The binder covered a largely helical surface of a bacterial gamma-glutamylcyclotransferase, where leucines and tyrosines lay among charged side chains and short loops. It was a 124-residue nanobody, numbered here sequentially along the chain rather than by an antibody scheme. All structures and binding effects were computed, not measured, and the predictions may be mistaken.

Target sequence: MTDLFVYGTLLRGAPQGALLAHLPRTDARVAGRLFRMPAGYPALVLLPDDHPERGFVHGELVSGVDPRLLVLLDRYEGVDEGLYVRREVDVLVGLLRRPALVYEGVQPARNGGVPIPSGRWTQAVRRGRV

Starting nanobody: EVQLVESGGGLVQPGGSLRLSCAASGRIDSNYFMGWYRQAPGKGRELVAGIYPSVDLTGYADSVKGRFTISRDNAKNTLYLQMNSLRPEDTAVYYCAFLDIVPAHKGEPGPMYWGQGTLVTVSS

In the starting model, the nanobody's CDR2 loop lay against target L19, H22 and the stretch from D66 to L72, while framework residue L47 rested on target A21 and H22. CDR3 ran from target P15 and Q16 across to Y41, Y76 and L83. Each candidate was made from the best design up to that point, called the parent, and was compared with it.

The first candidate carried L99E+E108Q in CDR3, and the predicted verdict was strongly destabilizing for binding. Binder L99 had packed on target P15 and Q16, whereas E108 had only grazed target R126. The candidate could not be placed on the target with confidence. A carboxylate against a proline ring seemed a likely liability, but the loss of charge at 108 could not be excluded as a cause.

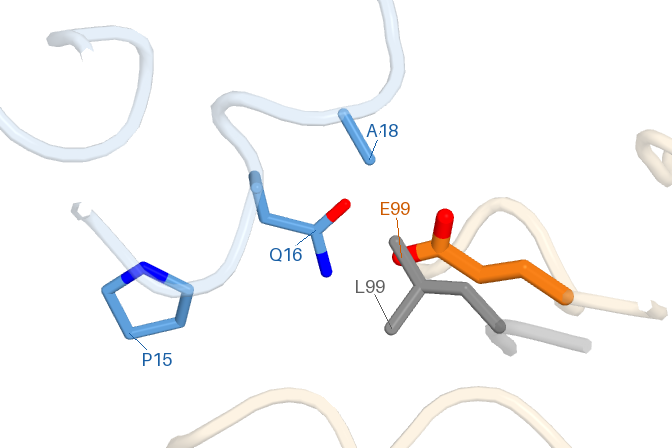
L99E is shown near target P15, Q16 and A18, with the old side chain gray, the new one orange and target residues blue. Only one of the repeated predictions is pictured each time, with dashes for its possible hydrogen bonds; the text goes by what most predictions agree on, which may be fewer bonds.

Y52E, in CDR2, was in a word worse for predicted binding. The tyrosine had packed on target L19, H22, L69 and L72 and formed hydrogen bonds to H22 and the backbone of L19. With glutamate, no reliable binding pose emerged. A shorter, charged side chain presumably could not replace a ring that both covered leucines and held out a hydroxyl group.

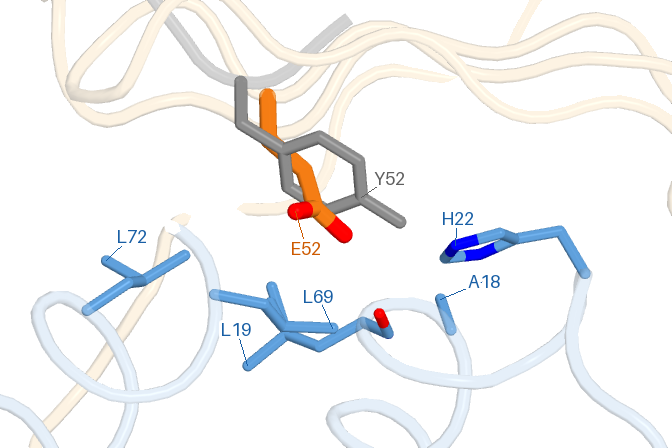
Y52E is shown with target A18, L19, H22, L69 and L72.

With F33P+L57M+L99Y, the expected affinity sank far below the parent's. In CDR1, F33 had lightly touched target A18 and L19. In CDR2, L57 had packed on target D66, R68 and L69, and in CDR3, L99 had lain on target P15 and Q16. The new pose was uncertain. Proline might have distorted the backbone, or tyrosine crowded its site, but the three effects could not be separated.

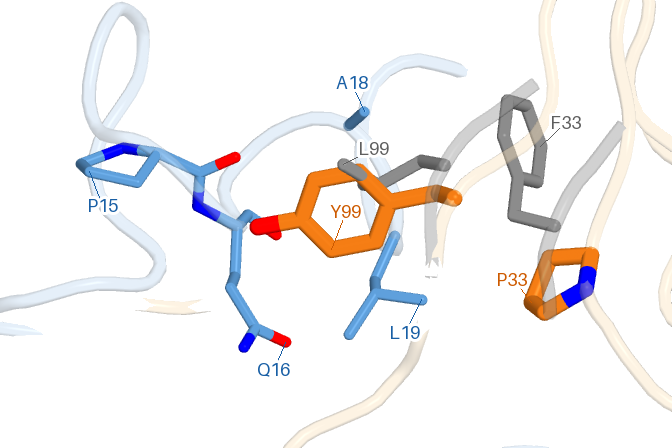
L99Y and F33P are shown with target P15, Q16, A18 and L19.

Once L57N+H105K was made, the binder was predicted to grip much more loosely. Asparagine removed the hydrophobic side chain lying on target D66, R68 and L69, and lysine removed the CDR3 ring lying on target Y41 and L83. Either loss of packing could have mattered, and the model offered no dependable pose in which to distinguish them.

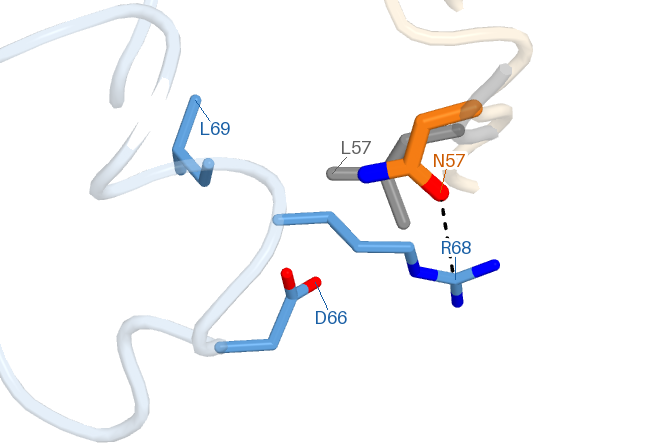
L57N is shown with target D66, R68 and L69.

For D100E, in CDR3, the computed verdict was neutral. Both residues formed a hydrogen bond to target Q16 through their backbone. Lengthening the acidic side chain left that bond intact, which probably explained the indifference. The parent was retained.

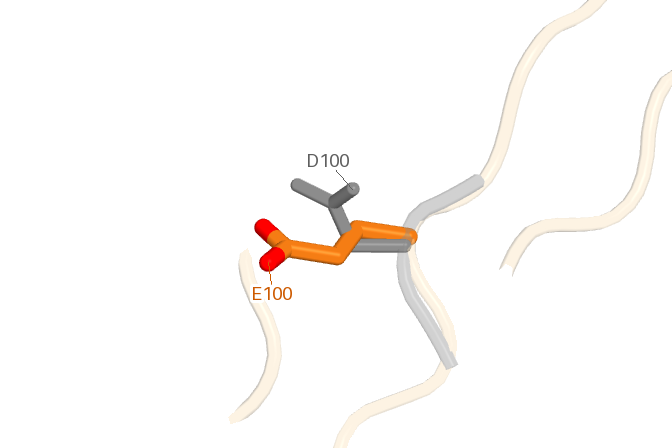
D100E is shown alone, with no target residue near enough to be drawn.

The prediction for Y52K could be summed up as worse. Lysine gave up the ring that had lain among target L19, H22, L69 and L72, and the complex could no longer be modelled with confidence. Since both charges had now fared poorly here, the site appeared to depend on tyrosine's shape and hydrogen bonding.

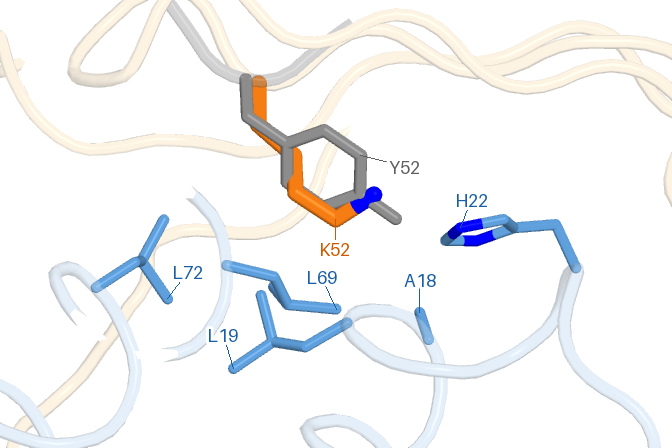
Y52K is shown with target A18, L19, H22, L69 and L72.

The affinity of A104S+G110V, both in CDR3, was expected to stay about level with the parent's. Binder A104 had packed on target Y76 and shared a backbone hydrogen bond with it, whereas serine packed on target T9. Valine at 110 brushed target P15 and Q16, little more than glycine had done. Binder L57 lost its packing on target R68, and P109 its packing on target Q16. The contacts were rearranged without evident profit, and neither replacement was kept.

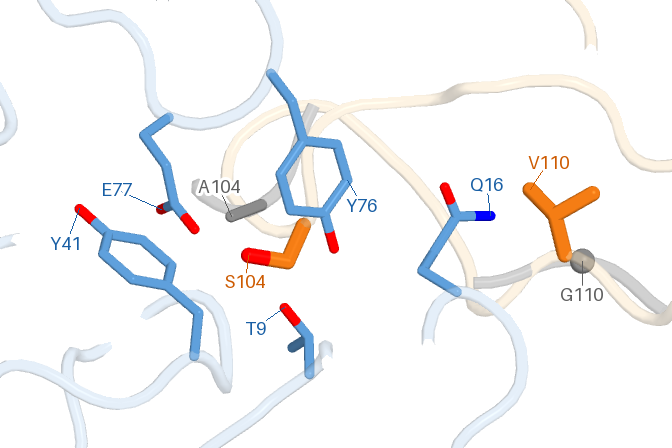
A104S and G110V are shown with target T9, Q16, Y41, Y76 and E77.

Once F33I was made, the binder was predicted to hold the target more tightly. Phenylalanine had only skimmed target A18 and L19, but isoleucine packed on both. The compact, branched side chain apparently fitted this small aliphatic patch better than a flat ring did, despite being smaller. This candidate became the parent.

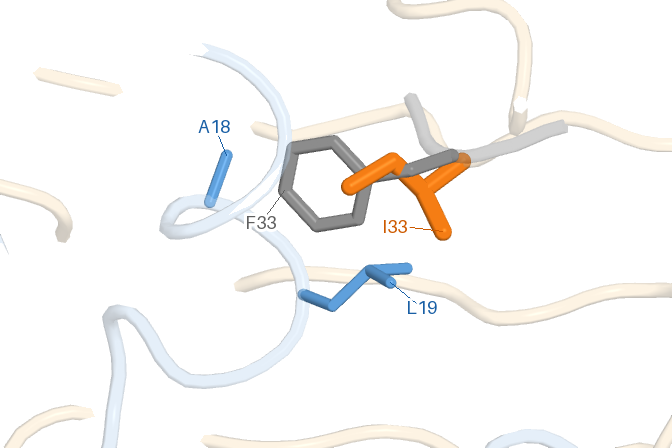
F33I is shown with target A18 and L19.

G110W received a computed verdict of strongly destabilizing. Glycine had scarcely reached target P15, while tryptophan packed on target Q16, L19 and Y76. The new contacts came at a price: binder L57 lost its packing on target L69, L99 lost its packing on target Q16, and the D100 backbone lost its hydrogen bond to Q16. The bulky indole seemed to have wedged into the interface and displaced existing interactions.

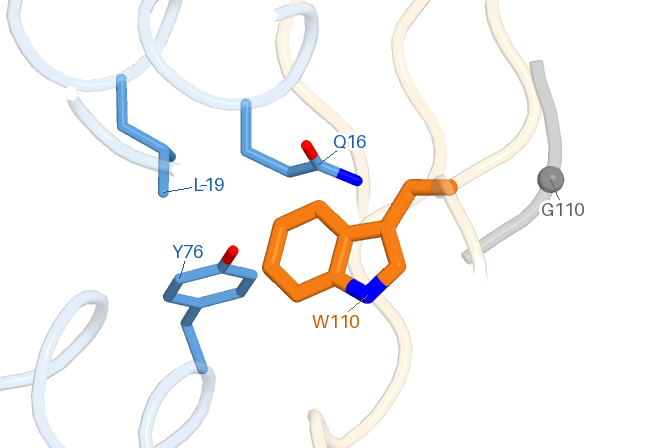
G110W is shown with target Q16, L19 and Y76, the old binder being laid onto the new pose.

In brief, L99F+K106R, both in CDR3, was predicted to be much worse. Position 99 exchanged packing on target Q16 for packing on A18. Binder K106 had formed a salt bridge with target E81 in this parent, but arginine merely grazed target A39. Although binder M112 gained contact with target P15, hydrogen bonds from the V102 backbone to target Q16 and from H105 to target E81 disappeared. Two chemically conservative replacements had apparently unsettled the loop, though neither could be blamed alone.

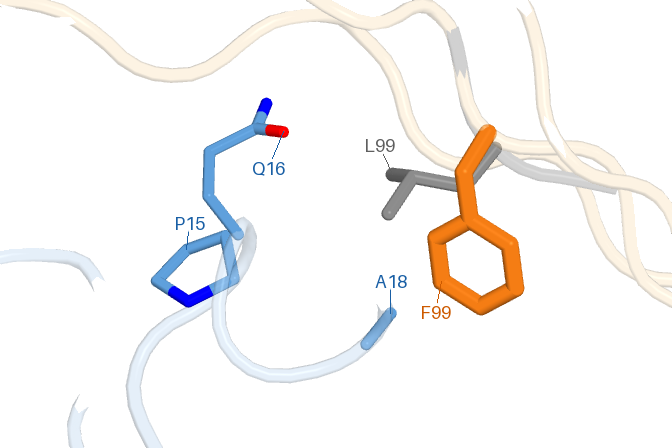
L99F is shown with target P15, Q16 and A18.

With V55I+D100Y, the modelled affinity rose above the parent's. In CDR2, valine had packed on target R68, V71 and L72, and isoleucine packed on R68, L69 and L72. Tyrosine at 100 preserved the backbone hydrogen bond to target Q16. These modest differences did not reveal which replacement was responsible. Both were carried forward in the new parent.

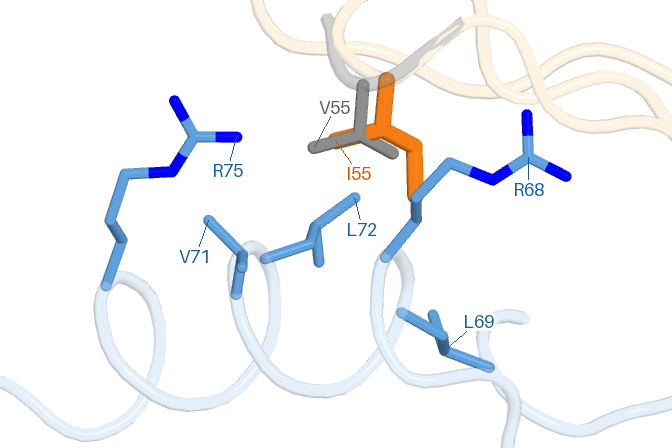
V55I is shown with target R68, L69, V71, L72 and R75.

Once Y52R+D56S+G59T was made in CDR2, a far looser grip was expected. In the parent, Y52 had packed and hydrogen bonded around target L19 and H22, the D56 backbone had bonded to target R68, and G59 had just reached target H22. No trustworthy pose remained. The earlier replacements at 52 made arginine a suspect, but this candidate alone could not establish that.

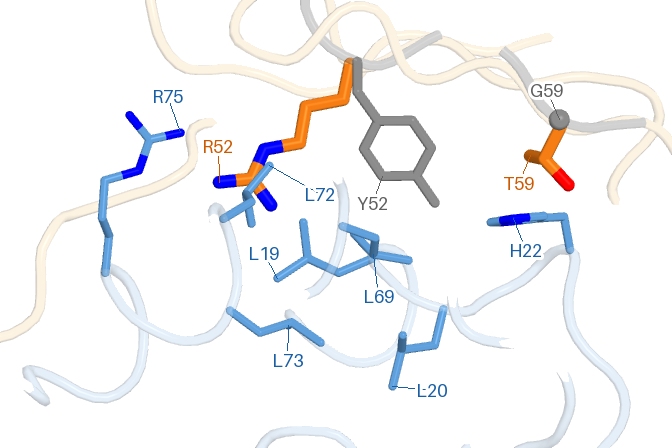
Y52R and G59T are shown with target L19, L20, H22, L69, L72, L73 and R75, the candidate being laid onto the earlier design's pose.

Y52R by itself drew a predicted verdict of strongly destabilizing. It too lacked a confident pose, so this replacement was sufficient for a large loss. Arginine can donate hydrogen bonds, but its long, charged side chain was probably a poor substitute for a ring set against target L19, H22 and L69.

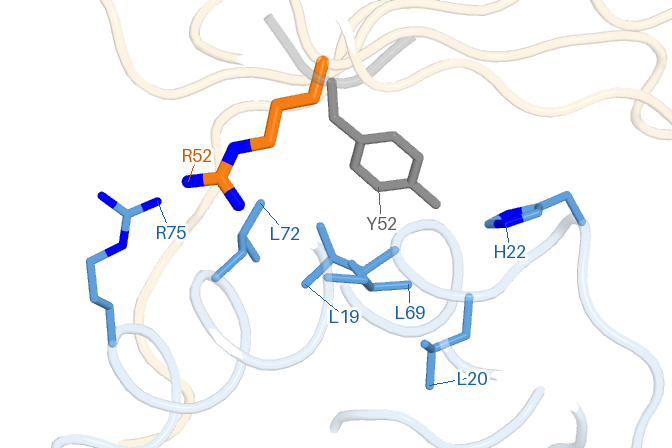
Y52R is shown with target L19, L20, H22, L69, L72 and R75, the candidate being laid onto the earlier design's pose.

For A104N, the word for predicted binding was worse. Alanine had packed on target T9 and Y41 in this parent. Asparagine formed hydrogen bonds to target T9, E77 and Y84, made a backbone bond with Y76, and packed on Y76 and E77. Elsewhere, however, binder V102 lost its backbone bond to target Q16, P103 its packing on target Y76, and K106 its salt bridge to target E81. The new polar contacts seemingly did not repay the cost of shifting the loop and shedding water from an amide.

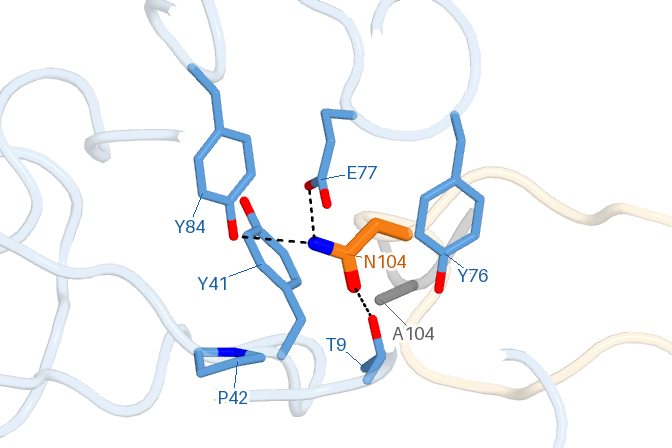
A104N is shown with target T9, Y41, P42, Y76, E77 and Y84.

The expected affinity of I55V stayed about level with the parent's. Valine still packed on target R68 and L72, giving up only L69. This reversal suggested that the earlier gain had come mainly from D100Y, although the contacts did not explain how tyrosine helped. The parent, with I55, was retained.

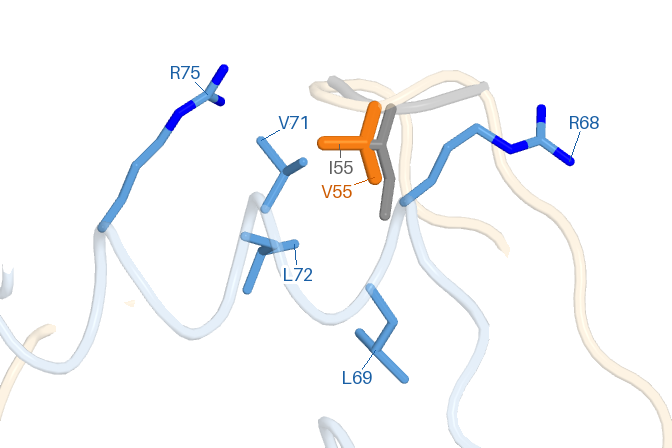
I55V is shown with target R68, L69, V71, L72 and R75.

Once Y52N+D56Y+H105Y was made, the binder was predicted to grip more loosely. Asparagine at 52 barely reached target L72, forfeiting the tyrosine's packing and hydrogen bonds. Position 56 kept its backbone bond to target R68. Tyrosine at 105 still packed on target Y41 and L83 and added E77 and G78, but lacked histidine's hydrogen bond to E81. Binder P109 gained packing on target Q16, while K106 lost its salt bridge. The loss at 52 was a plausible cause, though it was not isolated.

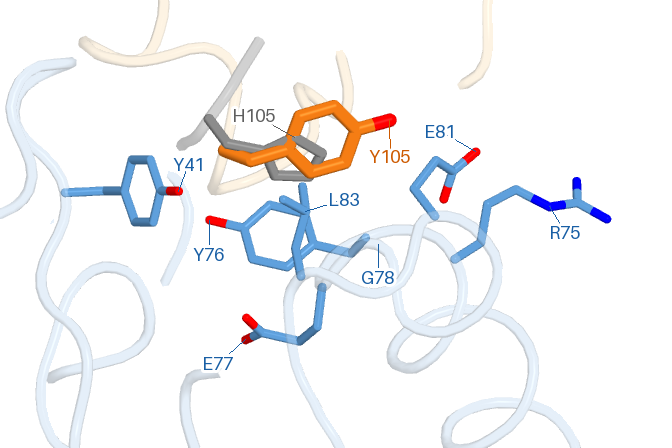
H105Y is shown with target Y41, R75, Y76, E77, G78, E81 and L83.

For L57Y+A104P+G110P, the computed verdict was stabilizing for binding. Leucine at 57 had packed only on target D66 in this parent, whereas tyrosine covered H22, D66, R68 and L69 and formed a hydrogen bond to H22. Proline at 104 packed on target Y41 and Y76, where alanine had met T9 and Y41. Proline at 110, like glycine, only brushed target P15. Binder P109 gained packing on target Q16, while P103 left target Y76 and the K106 salt bridge to target E81 was lost. Broader packing at 57 and a stiffer CDR3 were both reasonable explanations, but no single replacement could be credited. All three entered the new parent.

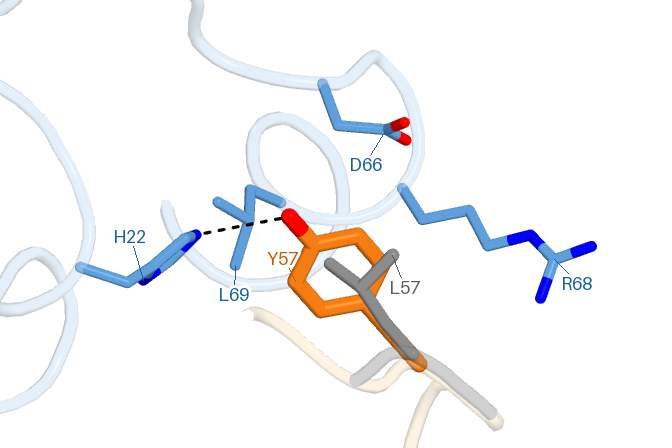
L57Y is shown with target H22, D66, R68 and L69.

The prediction for Y100G+I101V+E108R, all in CDR3, came down to much worse. Glycine kept the backbone bond to target Q16, but probably loosened the loop. Valine at 101 retained target L19 and no longer reached L72. Binder E108 had formed a salt bridge with target R126, whereas arginine, bearing the same charge as that partner, found no stable contact. Binder L99 and P109 both left target Q16. New packing by I55, L99 and P110, on target V71, A18 and P15 respectively, evidently did not compensate. Any of the three replacements could have contributed.

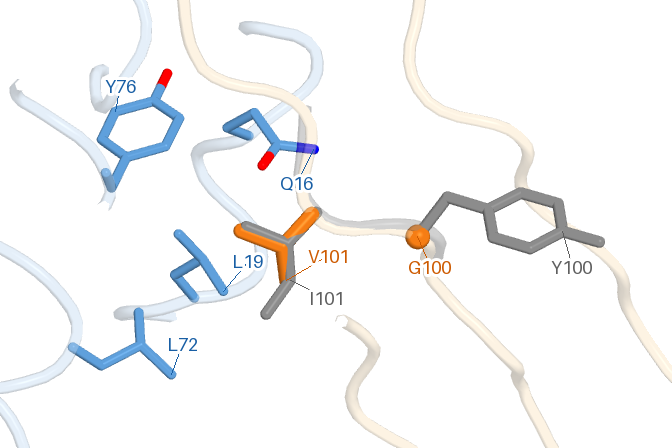
I101V and Y100G are shown with target Q16, L19, L72 and Y76.

The best design overall therefore carried F33I+V55I+L57Y+D100Y+A104P+G110P. It was predicted to bind far better than the starting nanobody, and its interface was modelled with confidence.

Final nanobody: EVQLVESGGGLVQPGGSLRLSCAASGRIDSNYIMGWYRQAPGKGRELVAGIYPSIDYTGYADSVKGRFTISRDNAKNTLYLQMNSLRPEDTAVYYCAFLYIVPPHKGEPPPMYWGQGTLVTVSS

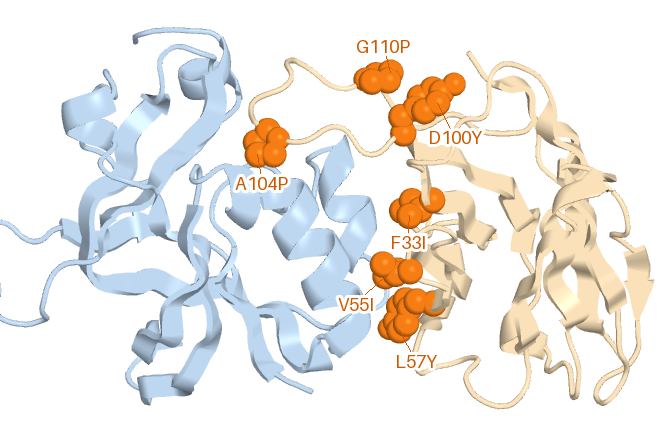
The final complex is shown with the target pale blue, the binder pale orange and the side chains that differ from the start as orange spheres.

Taken together, the predictions favored close hydrophobic packing around target A18, L19, L69 and L72, with hydrogen bonds to H22 and Q16. The clearest preferences on the binder were tyrosine at 52, where every candidate with a substitute fared worse, and isoleucine over phenylalanine at 33. Either valine or isoleucine served at 55. Tyrosine appeared preferable to an acid at 100, whose backbone, like that of V102, bonded to target Q16. Y57, P104 and P110 were favored as a group. The best model also kept L99 on target P15 and Q16, I101 on target L19 and L72, H105 on target Y41 and L83, and E108 paired with target R126, although these were changed only in combinations. The predictions argued against charge at 52, tryptophan at 110 and asparagine at 104, and more generally against new contacts gained at the expense of CDR3's backbone hydrogen bonds to target Q16.